Side-chain changes in a minibinder against TusB

The target is the TusB protein from Vibrionaceae.

Target sequence: MLHIVKSLNKLDLALQYRLNGDDILLVESATYAGNPKYYRHALLKRVLDNVFLLEEDVIARGILNLISDHISLISFDDFVELTAKHAQSISW

Starting binder sequence: QKELSKGAQADLKEIISMLLFLLSEEGKKSVSKEELDDMEKKFKNYKKKYKGVKAESEEDEILYKAILRAANGMLKVIKILKKKQ

This is the structural model for those sequences.
């Protein structure tokens, strides 16, 4: 399943619902979770292989230089492929 | 700083919001051919608005290039969705 997380306050709940093999895409204001200064940034450490940020969204919000090098940035084309990889998606 | 630079963040956010809708389960099932045609015109207009624009800063250059990539990506998605109707 693909979890599309749109807000920071839903990230913890999305992580609790996540099953092995589920991917997480952070978009909109939730992209701030990619900043190591976000006080709950450490929640991402156990899922780093499956957490992605939409690069264009990070650029739109002006935070590209704040994002941890450990978190994968993906493009629009990669996002399209990510939605095809999973049978279903859920928005948070 | 030009007015184009001030509105460019808002434009990119709008493109991303529309992408997230079109690729959602609801968007894939519910968007009409007429709505796709309207979106196609909108993203072609975004391409015209930002094509060849000289940026006054590195930050603006990155932003304008991201808008053009996003608009092109949206047009690809729209083309795919139209073929499924």
């Amino acid at each position: 399943m693909l979890h599309i997380v749109k807000s920071l306050n839903k990230l913890d709940l999305a992580l609790q619902y996540r099953l092995n093999g589920d991917d997480i895409l952070l978009v909109e204001s939730a992209t701030y979770a990619g900043n190591p200064k976000y006080y709950r940034h450490a929640l991402l450490k156990r899922v780093l292989d499956n957490v992605f940020l939409l690069e264009e969204d990070v650029i739109a919000r002006g935070i590209l230089n704040l994002i941890s090098d450990h978190i994968s940035l993906i493009s629009f084309d990669d996002f399209v492929e990510l939605t095809a990889k999973h049978a279903q998606s859920i928005s948070w | 700083q030009k007015e184009l630079s001030k509105g460019a963040q808002a434009d990119l956010k709008e493109i991303i919001s529309m992408l997230l809708f079109l690729l959602s389960e609801e968007g894939k099932k519910s968007v009409s051919k007429e709505e796709l045609d309207d979106m196609e015109k909108k993203f072609k207009n975004y391409k015209k608005k930002y094509k060849g624009v000289k940026a006054e800063s590195e930050e603006d250059e990155i932003l304008y290039k991201a808008i053009l990539r996003a608009a092109n990506g949206m047009l690809k998605v729209i083309k795919i969705l139209k073929k499924k109707q």

All structures and binding outcomes described here are computational predictions, not measurements.

1. The first mutant, K76R, alters a helix 4 lysine that forms a salt bridge with target D77. Introduced into the starting binder, it has essentially no effect on predicted binding. Arginine makes the same bridge, so either cation seems to serve. The starting design remains the template, the best design so far, on which each new mutant is built.

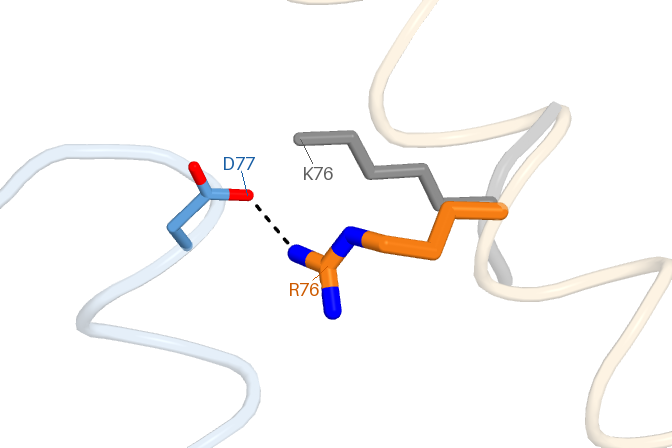
K76R beside target D77, with the old side chain in gray, the new one in orange and target residues in blue. Only one of the repeated predictions is pictured each time, with dashes for its possible hydrogen bonds; the text counts only contacts that most of the models share.

2. K13N/L23A/R69H replaces binder residues that contact target A60 and R61 (K13), rest against F79 (L23) and pair with E56 (R69). The modeled complex suggests looser binding than the template's. The mutant cannot be placed reliably; lost hydrophobic surface and lost charge are both plausible causes.

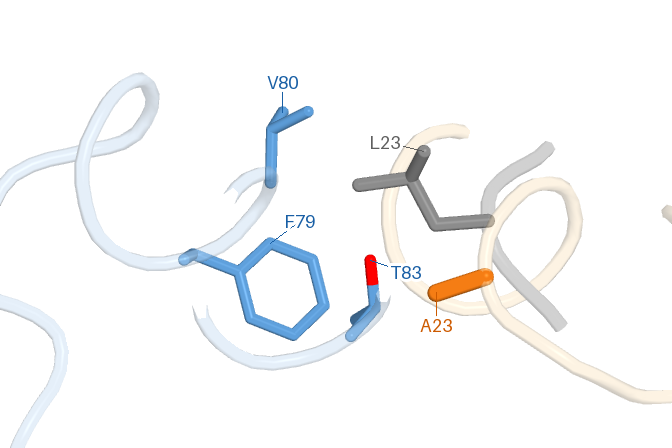
L23A with target F79, V80 and T83.

3. In A66I/V77E, the original alanine lies against target I59 and the valine grazes target V80. Together the changes weaken predicted binding greatly. No dependable binding mode emerges. Isoleucine may crowd I59, or glutamate may suit the nonpolar surroundings poorly, but the effects cannot be separated.

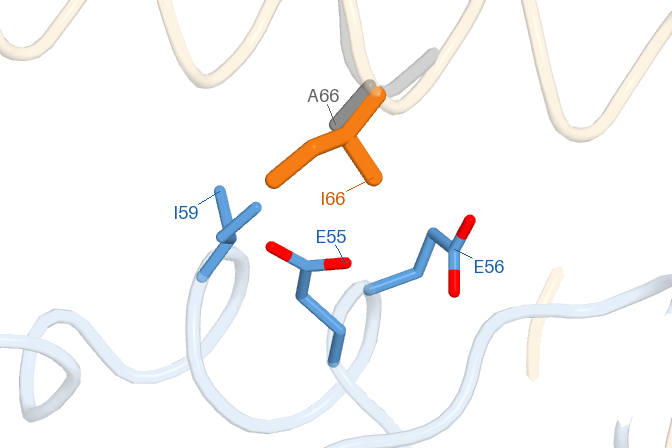
A66I near target E55, E56 and I59, with the mutant laid onto the template's pose.

4. K28L changes a helix 2 lysine that only brushes target T83. The mutant is a comparable predicted hit to the template and is not retained. Leucine makes no lasting contact, suggesting a peripheral position.

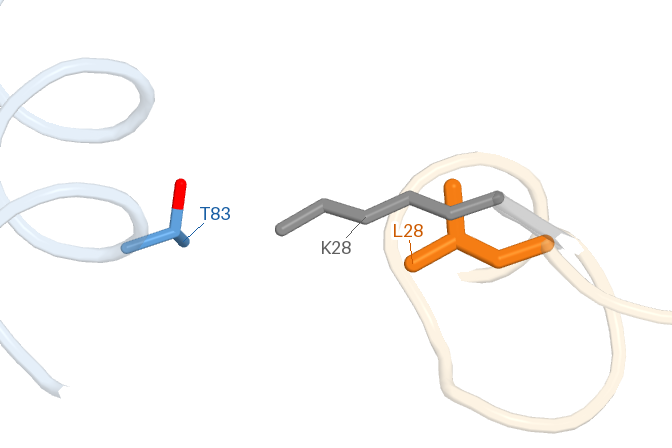
K28L near target T83.

5. L19G removes a helix 1 side chain that packs against target F76 and F79. In this binder, the change improves predicted binding, and the mutant becomes the template. Glycine scarcely reaches F76, while binder E25 gains a hydrogen bond to target S89 and binder K13 stops packing against R61. Although glycine usually destabilizes helices, the space it frees may let this one settle better against the aromatic rings.

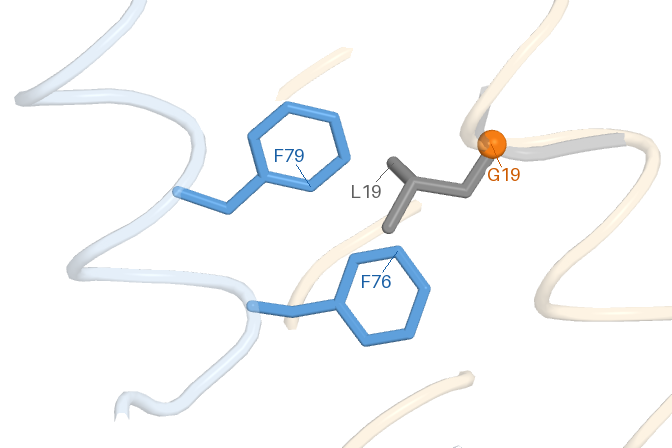
L19G with target F76 and F79.

6. L23Y enlarges a leucine that rests on target F79. The model suggests that this loosens binding relative to the template. Tyrosine spreads across F79, V80 and T83, but binder E25 loses its hydrogen bonds to target S89. The ring may push the neighboring stretch of binder out of position.

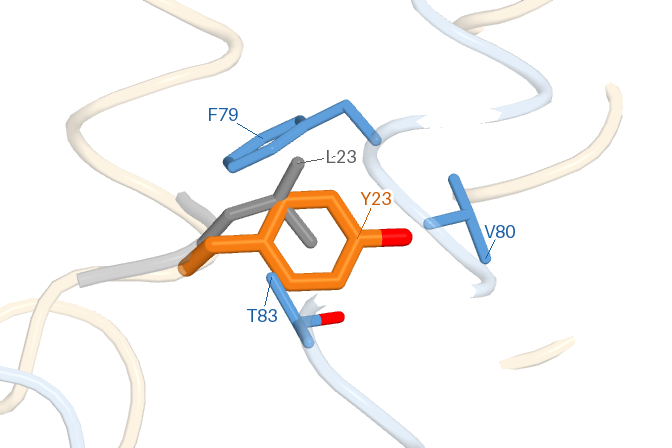
L23Y with target F79, V80 and T83.

7. L20D substitutes an acid for a leucine lying against target V27, E28 and F79. The predicted effect is a severe weakening, and the binder's placement becomes uncertain. In this template, losing hydrophobic packing while adding negative charge near E28 is probably costly.

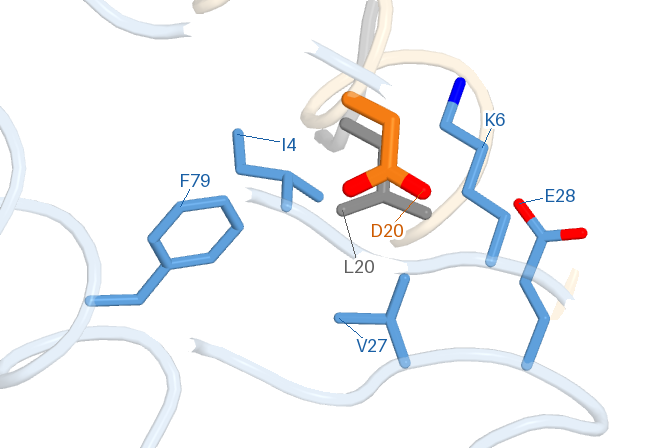
L20D among target I4, K6, V27, E28 and F79.

8. I16L/S17R/K84Q alters an isoleucine that contacts target E56, D57 and F76, along with two residues lacking stable target contacts. The mutant is a stronger predicted hit and becomes the template. L16 keeps the same partners, R17 lightly touches target E28, and Q84 stays clear. Binder K13 regains packing against R61 and L23 reaches F76, although A70 leaves F76 and E25 loses a hydrogen bond to S89. Leucine's shape or arginine's charge could help, but neither is tested alone.

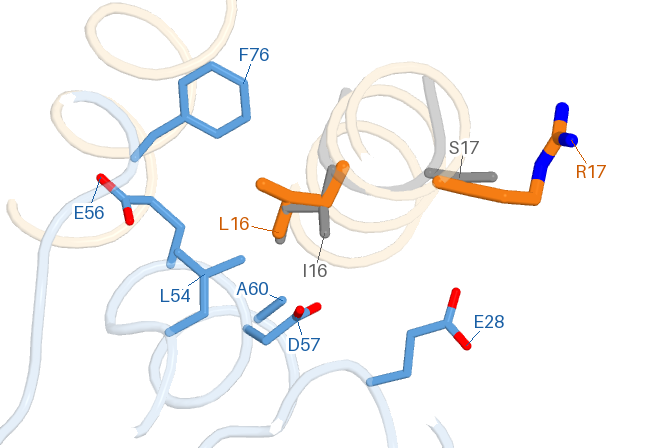
I16L and S17R with target E28, L54, E56, D57, A60 and F76.

9. L23I/A66D changes the leucine now spanning target F76, F79 and V80 and the alanine against target I59. Introducing the pair sharply impairs predicted binding, leaving no well-defined complex. Aspartate would bring charge against a hydrophobic side chain, and β-branched isoleucine may fit the aromatic patch poorly; either could be responsible.

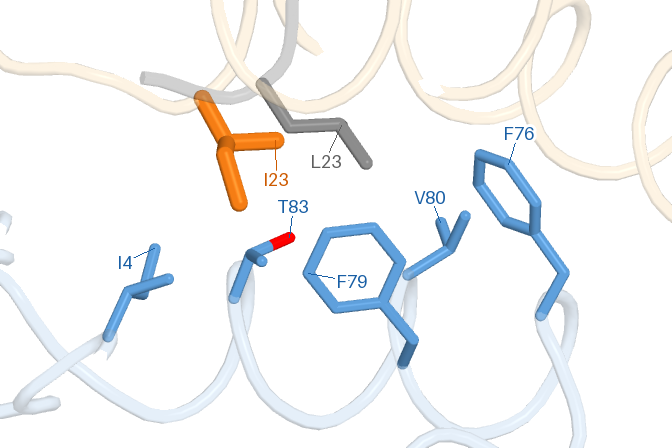
L23I with target I4, F76, F79, V80 and T83.

10. L16V/E25V shortens the leucine against target E56, D57 and F76 and removes a glutamate that hydrogen-bonds to the backbone of target S89. The modeled complex points to looser binding than the template's. V16 retains those neighbors, but V25 merely brushes S89, and contacts shift at binder L12, K13 and A70. Valine's side chain cannot hydrogen-bond, which may explain part of the loss.

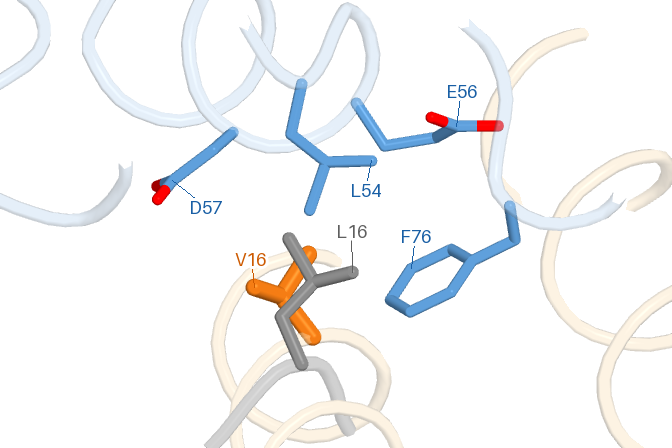
L16V with target L54, E56, D57 and F76.

11. M74A trims a helix 4 methionine that packs against target F76. Its predicted effect is to strengthen binding, and the mutant becomes the template. Alanine only skims F76. Binder L20 trades target V27 and E28 for I4 and K6, and E25 recovers its additional hydrogen bond to S89. As at position 19, less bulk beside F76 appears to allow better seating.

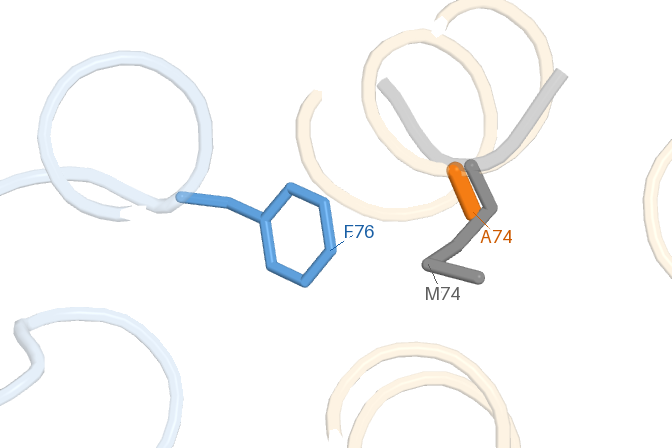
M74A beside target F76.

12. L20D/K76R revisits two changes, with binder L20 now against target I4, K6 and F79 and binder K76 still paired with target D77. The mutant is a comparable predicted hit, and the template stands. D20 touches F79 but lies near the like-charged E28 and D57, while R76 bridges to both D77 and E81 and packs against V80. These gains may offset the aspartate, or the altered template may tolerate it better; the cost seen in mutant 7 evidently depends on context.

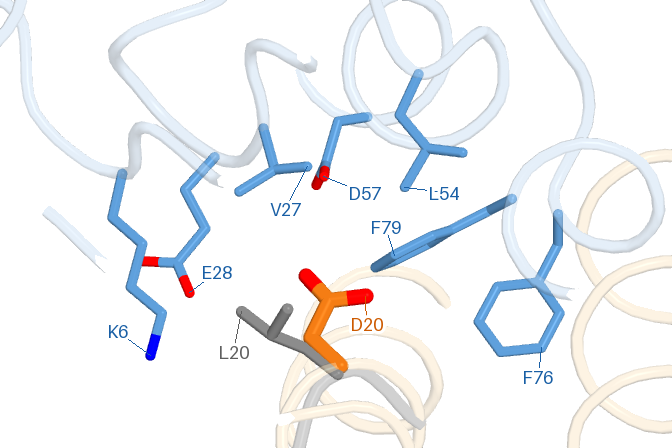
L20D with target K6, V27, E28, L54, D57, F76 and F79.

13. G19F places an aromatic ring where glycine makes only glancing contact with target F76. In this binder, it greatly impairs predicted binding. Phenylalanine packs against F76, F79 and V80, but binder L20 slips from I4 and K6 back to V27 and E28, and K13 leaves R61. The ring probably acts as a wedge that displaces helix 1.

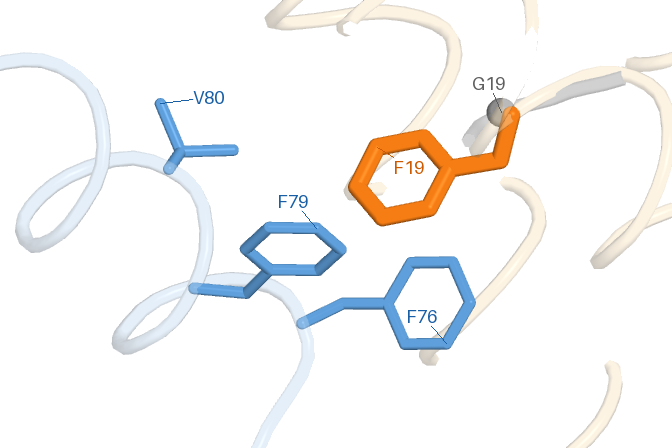
G19F with target F76, F79 and V80.

14. L16I/G19L restores two starting residues, replacing the leucine against target E56, D57 and F76 and the glycine beside F76. The model suggests far looser binding than the template's. L19 contacts F76, I16 does not, and binder L20 again retreats to V27 and E28. This fits crowding at position 19, though isoleucine may contribute.

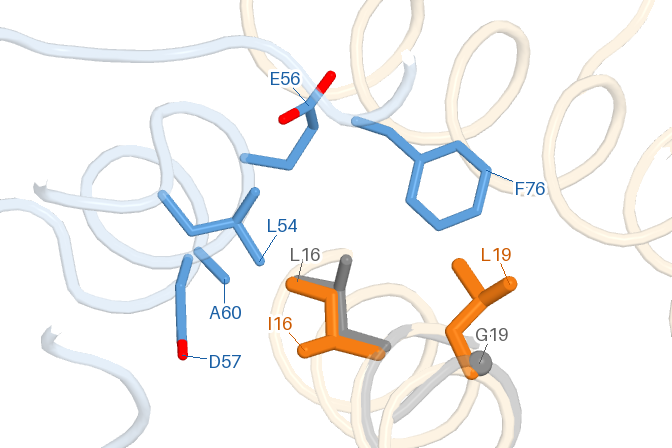
L16I and G19L with target L54, E56, D57, A60 and F76.

15. Q9V/E25K/A74M changes a glutamine grazing target A60, the glutamate hydrogen-bonded to target S89, and the alanine beside target F76. The combination weakens predicted binding. V9 still grazes A60, K25 has no stable target partner, and M74 presses on F76 again. Both the lost hydrogen bonds and the restored bulk are likely contributors.

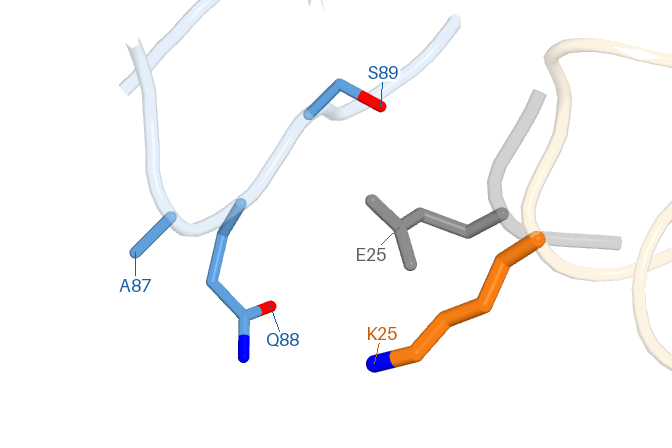
E25K near target A87, Q88 and S89.

16. E3P/D60N replaces two acidic binder residues, in the N-terminal loop and helix 4, neither in steady contact with the target. The mutant is a stronger predicted hit and becomes the template. Both new residues also stay off the interface, while binder Q9 gains a hydrogen bond to the backbone of target A60. Any benefit is presumably indirect, and the contacts do not reveal its source.

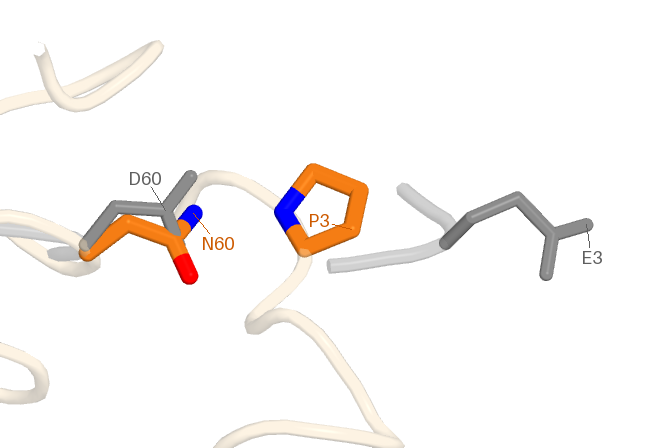
E3P and D60N, with the previous binder laid onto the new pose and no target residue close enough to draw.

17. K13Q neutralizes a lysine that packs against target A60 and R61. Introduced here, it leaves predicted binding about the same and is not kept. Glutamine touches both residues only lightly, so neither the charge nor close packing seems essential.

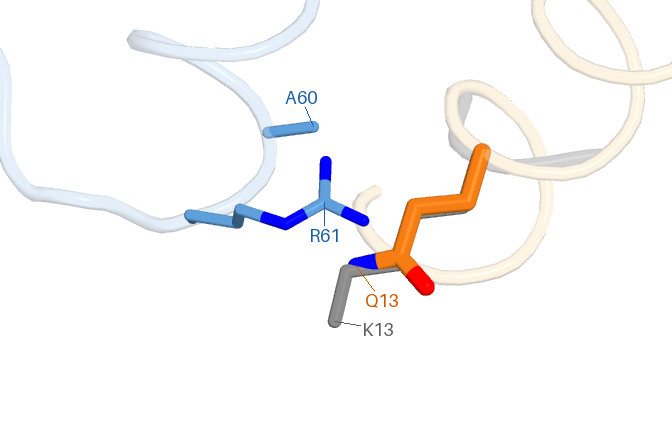
K13Q with target A60 and R61.

The best design overall is mutant 16, which carries E3P/I16L/S17R/L19G/D60N/M74A/K84Q. It is predicted to bind far better than the starting design, with a confidently modeled interface.

Final binder sequence: QKPLSKGAQADLKEILRMGLFLLSEEGKKSVSKEELDDMEKKFKNYKKKYKGVKAESEENEILYKAILRAANGALKVIKILKKQQ

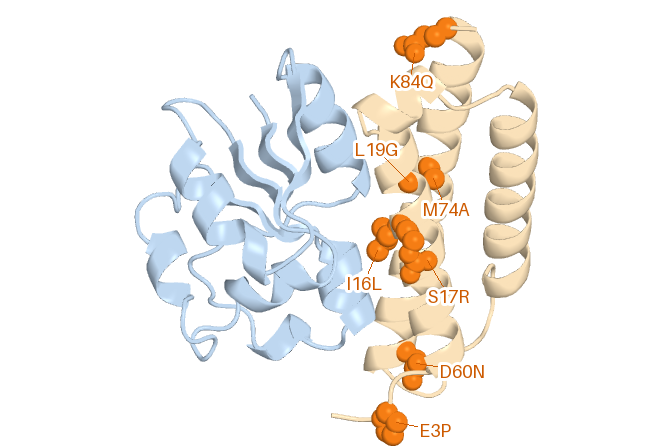
The final complex, with the target in pale blue, the binder in pale orange and side chains that differ from the start as orange spheres.

Against TusB, the predictions favor a hydrophobic helix 1 face fitted around target F76 and F79. Binder L16 covers target E56, D57 and F76, L20 meets I4, K6 and F79, and L23 spans F76, F79, V80 and T83. Between these leucines and helix 4 the target appears to need room, with glycine preferred at binder position 19 and alanine at 74. Binder L12 lies against target E56 and A60, while I62, L63 and A66 give target I59 a nonpolar surface.

Around this core, the modeled complexes favor cations facing the target's acids, with binder R69 opposite E55 and E56 and lysine or arginine at binder position 76 opposite D77. They also favor hydrogen-bonding side chains at binder position 25, toward target S89, and possibly at 9, toward the A60 backbone. Positions 13 and 28 tolerate the substitutions tried singly. The predictions argue against bulk at 19 or 74 and tyrosine at 23, and less firmly against aspartate at 20 or larger or charged residues at 66. Extra contact by one side chain is a poor guide when it displaces the rest of the interface.